# Fitting a nanobody to a Thermococcus EIIA protein

How do you cover an oily patch without stranding the polar groups around it? On the ascorbate-specific PTS system EIIA component from Thermococcus, hydrophobic side chains lie beside histidines, a lysine and an arginine, and a binder must accommodate them all.

Target sequence: METICLEDIKTNVEVATWEESVKVAGEILYKNGKITKDYILGMIETIKKLGPYAVIAPGIALPHARPEDGALKVGISIVVLNNPINFGSPNDPVKVVIAFSAPDKTSHVQLLQELAKLLSDEEIRGKLANAKTPQEVVEIIESFKSERSEERN

Starting nanobody: QVQLVESGGGLVQAGGSLRLSCAASRRIDDFVYVAWFRQAPGKEREFVAKINLPFGGITYGDSVKGRFTISRDNAEYLVYLQMDSLKPEDTAVYYCAAGLDLRSVTDERLYDYWGQGTQVTVSS

Modelled complex:
């Protein structure tokens, strides 16, 4: 898992639509130099075209676009919403939006595998959904990494 | 180069069962999706079932729901399609496909690797 910084995270976010939530998550990546603005449009258009493919677990969406849509670097943004919103998925409502970018297929697959390890844990999903500050989100992720490195006992 | 090889096809009477296997040349946890598609003579390729390997989600085509079950091997080299209550309209060549991206679920154009197929024939 890439190191997650406070600048990658926003909590207590209020939005009315899933499009707005994706835009907030994409603006973090854009501000941090990970994507172009076209990538944000690419994420939204992909969901419109394919449906809510990104809502991969209860309460969690992983919007992304093609590298060619404007992925500059590997990056993750985490947005915790005050009120959950609907993408139109069986896994709705969504409380946490995690956008990511990867400039190539290898980085894309590696990042998805790392996110899957984190997000397959229902307790972690619950803790993320209830986080009130970026610091709490970092702590949840770092605690998960620590526990996994000690599971050999 | 990734290779996918299907096996387990054959001739079976209506109401019978078959289990197809898809063997991958590398660990299946390197993929996001493994899916089964089928193609009957003179028809377009049809989505049958998929499994989302990182997150565990399973989806079936409407024509096979309740009769077919997709599963994976603990050794992470095999994906199975258990086909029960077979009907003559299930007769087709069955293809295993693997994809590297969450964005395709049923669109065959978005799968990266394909097997050569195995024939299933259901007689009445």
């Amino acid at each position: 898992m890439e190191t997650i910084c406070l600048e990658d995270i926003k909590t207590n976010v209020e939005v009315a639509t899933w499009e707005e939530s994706v835009k907030v998550a994409g603006e973090i990546l854009y501000k941090n130099g990970k994507i172009t603005k076209d990538y944000i449009l690419g994420m939204i258009e992909t969901i419109k075209k394919l449906g809510p493919y990104a809502v991969i677990a209860p309460g969690i969406a992983l919007p992304h676009a093609r590298p060619e849509d404007g992925a500059l670097k590997v990056g993750i943004s985490i947005v915790v919403l005050n009120n959950p919103i609907n993408f139109g998925s069986p896994n709705d409502p969504v409380k946490v939006v995690i956008a990511f970018s990867a400039p190539d297929k290898t980085s894309h697959v590696q990042l998805l595998q790392e996110l899957a390890k984190l997000l397959s844990d229902e307790e972690i999903r619950g803790k993320l959904a209830n986080a009130k500050t970026p610091q709490e989100v970092v702590e949840i992720i770092e605690s998960f990494k620590s526990e996994r490195s000690e599971e050999r006992n | 180069q990734v290779q996918l090889v299907e096996s387990g096809g054959g001739l079976v009477q209506a109401g019978g069962s078959l289990r197809l296997s898809c063997a991958a040349s590398r660990r299946i946890d390197d993929f996001v999706y493994v899916a089964w598609f089928r193609q009957a003579p003179g028809k377009e390729r049809e989505f049958v079932a998929k499994i989302n390997l990182p997150f565990g989600g399973i989806t079936y085509g409407d024509s096979v729901k309740g009769r077919f079950t997709i599963s994976r091997d603990n050794a992470e080299y095999l994906v199975y399609l258990q086909m029960d209550s077979l009907k003559p309209e299930d007769t087709a060549v069955y293809y295993c496909a693997a994809g590297l991206d969450l964005r395709s679920v049923t669109d065959e154009r978005l799968y990266d690797y394909w097997g050569q197929g195995t024939q299933v024939t259901v007689s009445s």

Every structure and binding change here is computed, with no measurement to confirm it. Numbering is sequential along each chain and follows no antibody scheme.

Initially, the nanobody's Phe55 (CDR2) and Leu102 (CDR3) both rest against target Ile56 and Leu62. Its Asp101 hydrogen-bonds to target His64, and its Asp112 forms a salt bridge with target Lys105. Each design is compared with the baseline, the best design so far.

## The CDR2 and CDR3 contacts

Q: Relative to the start, would V34M, P54L, R103K and V105G together be expected to raise or lower binding?

A: Raise it, most likely, and this becomes the baseline. Binder Pro54 only grazes target Ala116, whereas leucine lies against target Leu112 and Gln113. Binder Lys103 keeps arginine's contacts with target Thr46, Leu50 and Tyr53, hydrogen-bonds to His64, and no longer puts positive charge near Arg66. Binder positions 34 and 105 make no lasting contact. Added packing and reduced repulsion may both help, but no substitution is isolated.

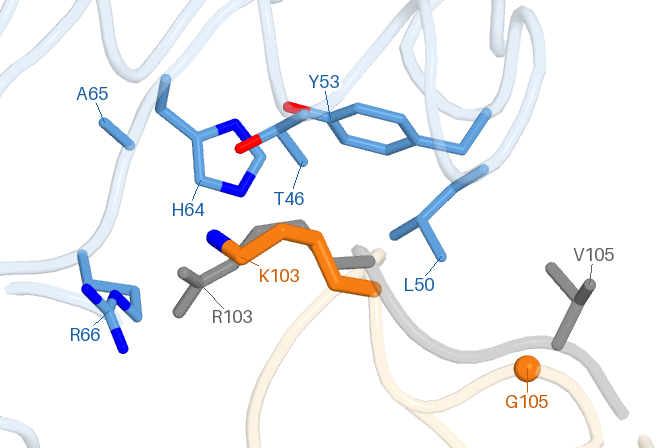
R103K and V105G, with old side chains gray, new ones orange, and target residues including Tyr53, His64 and Arg66 blue. These views use one predicted model apiece and draw its polar contacts as dashes; the discussion ignores those that don't recur across predictions.

Q: If L100R is made, would you predict a stronger or weaker binder?

A: Much weaker, by prediction. Binder Leu100 touches target Lys105 and Val109, and its backbone hydrogen-bonds to His108. With arginine, no reliable bound arrangement emerges. A positive charge plausibly suits neither the oily valine nor the lysine.

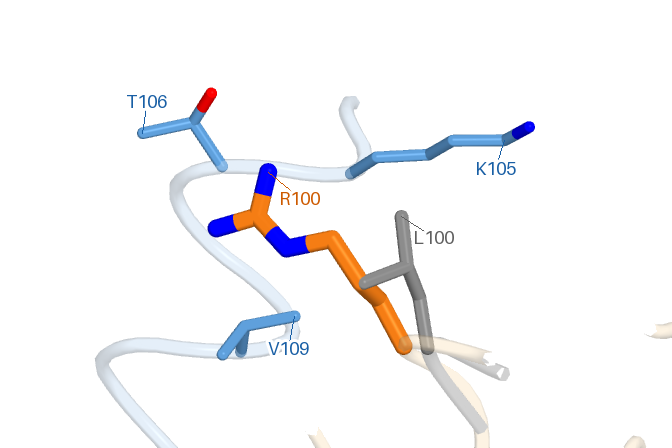
L100R overlaid on the baseline pose, beside target Lys105, Thr106 and Val109.

Q: Is the F55N design predicted to be a stronger binder?

A: No, it is modelled as far weaker, and cannot be placed with confidence. Binder Phe55 nestles among target Ile56, Leu62, Leu115 and Ala116. Small, polar asparagine probably covers this hydrophobic patch poorly.

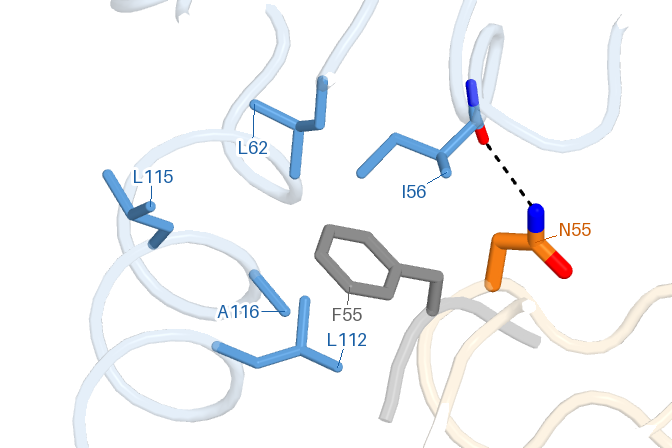
F55N with target Ile56, Leu62, Leu115 and Ala116.

Q: What is the net effect of combining F55I, L100M, L102I and K103S?

A: A predicted loss in binding. Binder Ile55 loses steady contact with the target, Ile102 gives up target Ile56 and Leu62, and Ser103 retains only target Tyr53. Binder Met100 keeps leucine's packing partners but lacks its backbone hydrogen bond. New contacts elsewhere, including a backbone hydrogen bond between binder Leu110 and target Arg66, apparently cannot compensate. Uncovering the hydrophobic patch is a likely cost, though the substitutions cannot be separated.

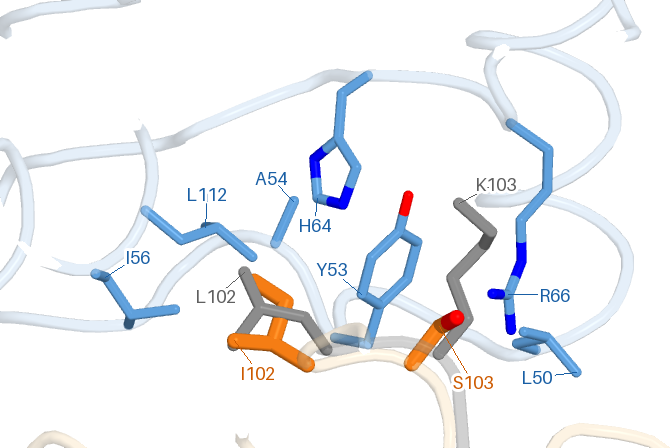
L102I and K103S with target Tyr53, Ile56, His64 and Leu112.

Q: Relative to the baseline, would D101L be expected to raise or lower binding?

A: Lower it sharply, most likely, and the modelled complex becomes uncertain. Leucine is close to aspartate in size, but its side chain cannot replace binder Asp101's hydrogen bond to target His64. This spot appears to need a polar partner.

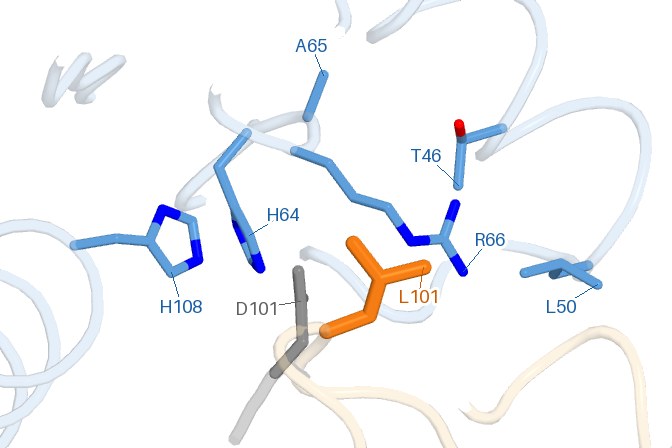
D101L with target His64, Arg66 and His108.

## CDR1 and target Gln113

Q: With D29S, would you call the binder stronger or weaker?

A: Stronger, in the prediction, so Ser29 joins the baseline. Both residues hold target Gln113 through a backbone hydrogen bond, while binder Lys103 loses its hydrogen bond to target His64. These contacts do not explain the gain.

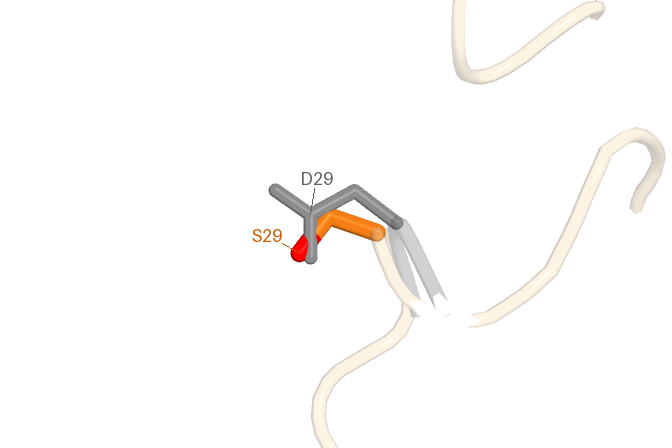
D29S, with no target residue near enough to draw.

## In and around the hydrophobic patch

Q: Is the F55M design a stronger binder?

A: No, it is predicted to be far weaker. Methionine keeps target Ile56 and Ala116 and reaches Ser120, but loses Leu62 and Leu115. Binder Leu54 also picks up target Ala116. Hydrophobicity alone seems insufficient: a flexible chain does not reproduce the broad, flat ring.

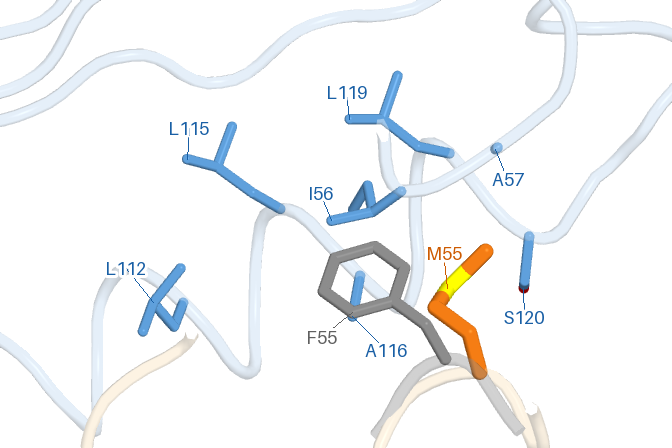
F55M with target Ile56, Leu115, Ala116 and Ser120.

Q: What is the net effect of making L100G, K103R, T106S and Y111W together?

A: A large loss in computed binding. Binder Gly100 keeps the backbone hydrogen bond to target His108 but has no side chain to cover Val109. Binder Arg103 adds contact with target Arg66, bringing like charges together. Binder positions 106 and 111 have no steady contact either way, and its Val32 gains target Leu112. Lost packing and repulsion are plausible causes, neither tested alone.

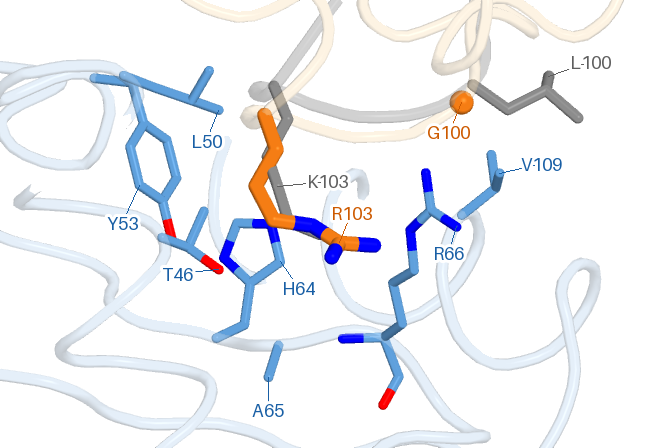
K103R and L100G with target Tyr53, Arg66 and Val109.

Q: Would F55R be expected to raise or lower binding?

A: Lower it greatly, most likely, with no dependable binding geometry. Where phenylalanine meets target Ile56, Leu62, Leu115 and Ala116, arginine would presumably have to shed water without finding an opposite charge.

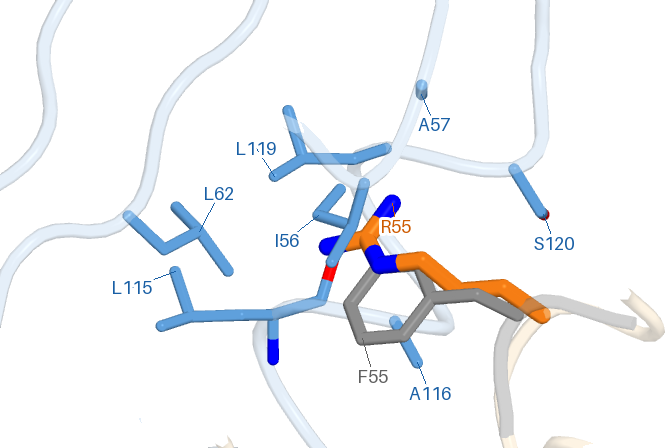
F55R overlaid on the baseline pose, among target Ile56, Leu62, Leu115 and Ala116.

Q: If F55Y is made, would you expect a stronger or weaker binder?

A: Far weaker, as modelled, and its placement is unresolved. Tyrosine adds only a hydroxyl to the ring. The nonpolar target residues around binder Phe55 may offer that group neither room nor a hydrogen-bond partner.

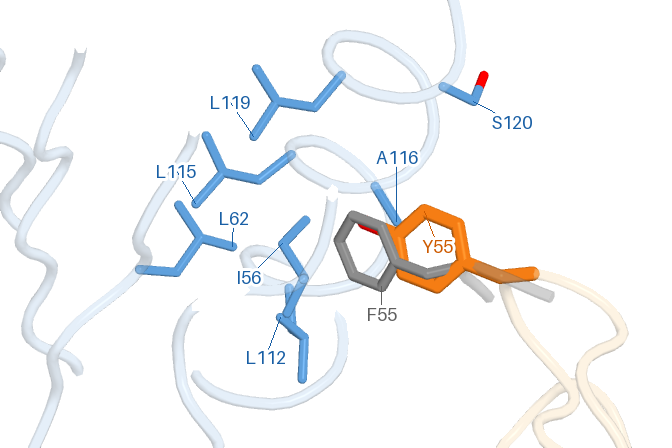
F55Y with target Ile56, Leu62, Leu115 and Leu119.

## Across the loops and their edges

Q: Does the design with S29N, D30V, L54F and D101M bind more strongly?

A: No, predicted binding is much weaker, with no trustworthy complex to inspect. In the baseline, binder Ser29 and Leu54 engage target Gln113, binder Asp30 brushes the surface, and binder Asp101 hydrogen-bonds to target His64 and His108. Losing Asp101's carboxylate echoes D101L, although the other substitutions may contribute.

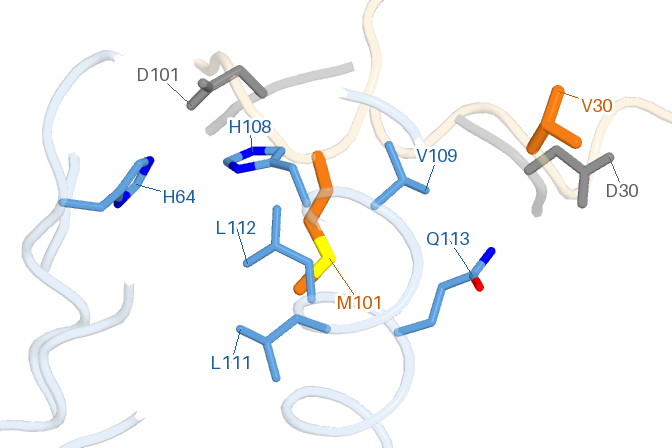
D101M and D30V overlaid on the baseline pose, near target His64, His108, Val109 and Gln113.

Q: What is the net effect of Y111W alone?

A: A predicted gain, and Trp111 enters the baseline. Neither ring at this CDR3 position steadily touches the target, and binder Asp101 loses its hydrogen bond to target His108, so the contacts leave the gain unexplained. The same substitution appears in the much poorer design containing L100G: a group's result can hide a useful member.

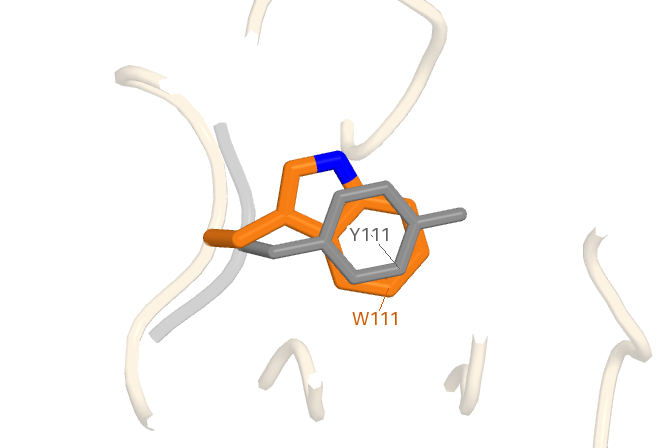
Y111W, with no target residue close enough to show.

Q: Would L54W, L100N, L102W and L110V together be expected to raise or lower binding?

A: Lower it steeply, most likely, leaving no convincing pose. Binder Leu102 fits among target Tyr53, Ile56, Leu62, His64 and Leu112. Tryptophan may be too bulky there or at binder position 54, and Asn100 offers target Val109 a polar neighbour. Binder Leu110 only skims target Leu50. No single substitution can be blamed.

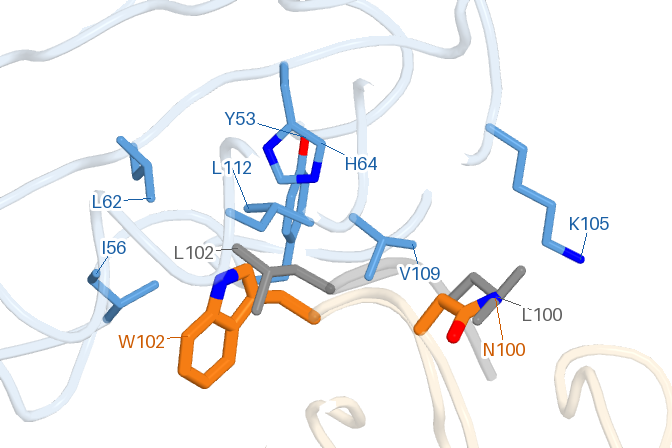
L102W and L100N with target Tyr53, Ile56, Leu62 and Val109.

Q: With K103P, would you call the result stronger or weaker?

A: Much weaker, by prediction. Binder Lys103 stretches along target Thr46, Leu50, Tyr53, His64 and Ala65, hydrogen-bonding to Ala65's backbone. Proline retains only Leu50 and Tyr53. Binder Phe55 also loses target Leu115 and binder Leu100 loses target Lys105, although binder Asp101 regains target His108. Proline probably lacks the reach, and may reshape the loop.

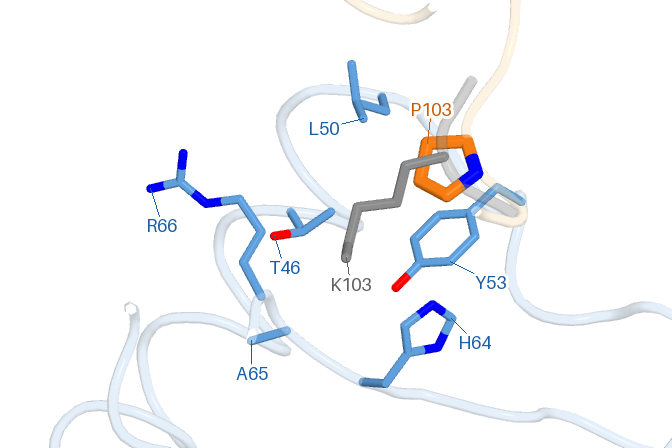
K103P with target Thr46, Leu50, Tyr53 and Ala65.

Q: Is the I28L design a stronger binder?

A: No, it is expected to bind about as well, so the baseline keeps Ile28. Neither of these similar side chains makes sustained target contact from this CDR1 position.

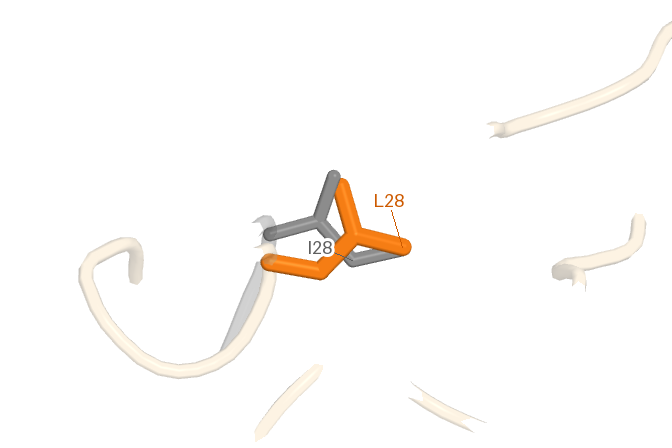
I28L, with no target residue within drawing range.

## The whole interface

The best design carries D29S, V34M, P54L, R103K, V105G and Y111W. Its predicted binding is far better than the start's, with moderate confidence in the modelled interface.

Final nanobody: QVQLVESGGGLVQAGGSLRLSCAASRRISDFVYMAWFRQAPGKEREFVAKINLLFGGITYGDSVKGRFTISRDNAEYLVYLQMDSLKPEDTAVYYCAAGLDLKSGTDERLWDYWGQGTQVTVSS

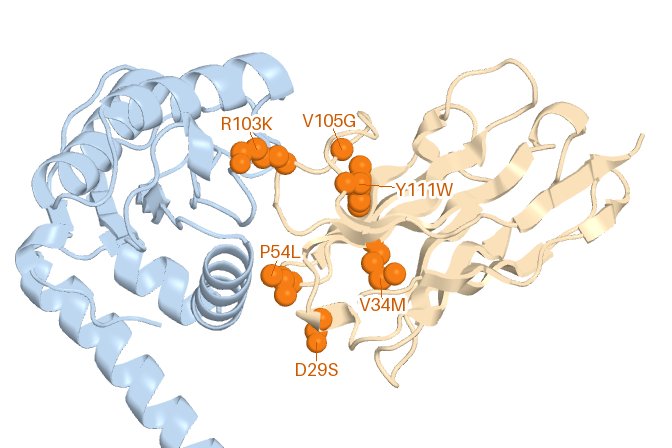
The final complex, with the target pale blue, the binder pale orange and side chains changed from the start as orange spheres.

The predictions favor a hydrophobic centre of binder Phe55 and Leu102 over target Ile56 and Leu62, flanked by binder Leu54 and Leu100 along the target's helix. Around it, they favor binder Asp101 hydrogen-bonding to target His64 and a long Lys103 reaching across target Tyr53. Binder Asp112's salt bridge to target Lys105 persists but is never tested. Binder Ser29 and Trp111 are preferred for unclear reasons.

They disfavor replacing binder Phe55, even with tyrosine or methionine, as well as arginine at binder position 100, an oily residue at 101 and proline at 103. More tentatively, they argue against reshaping binder Leu102 or placing an arginine beside target Arg66.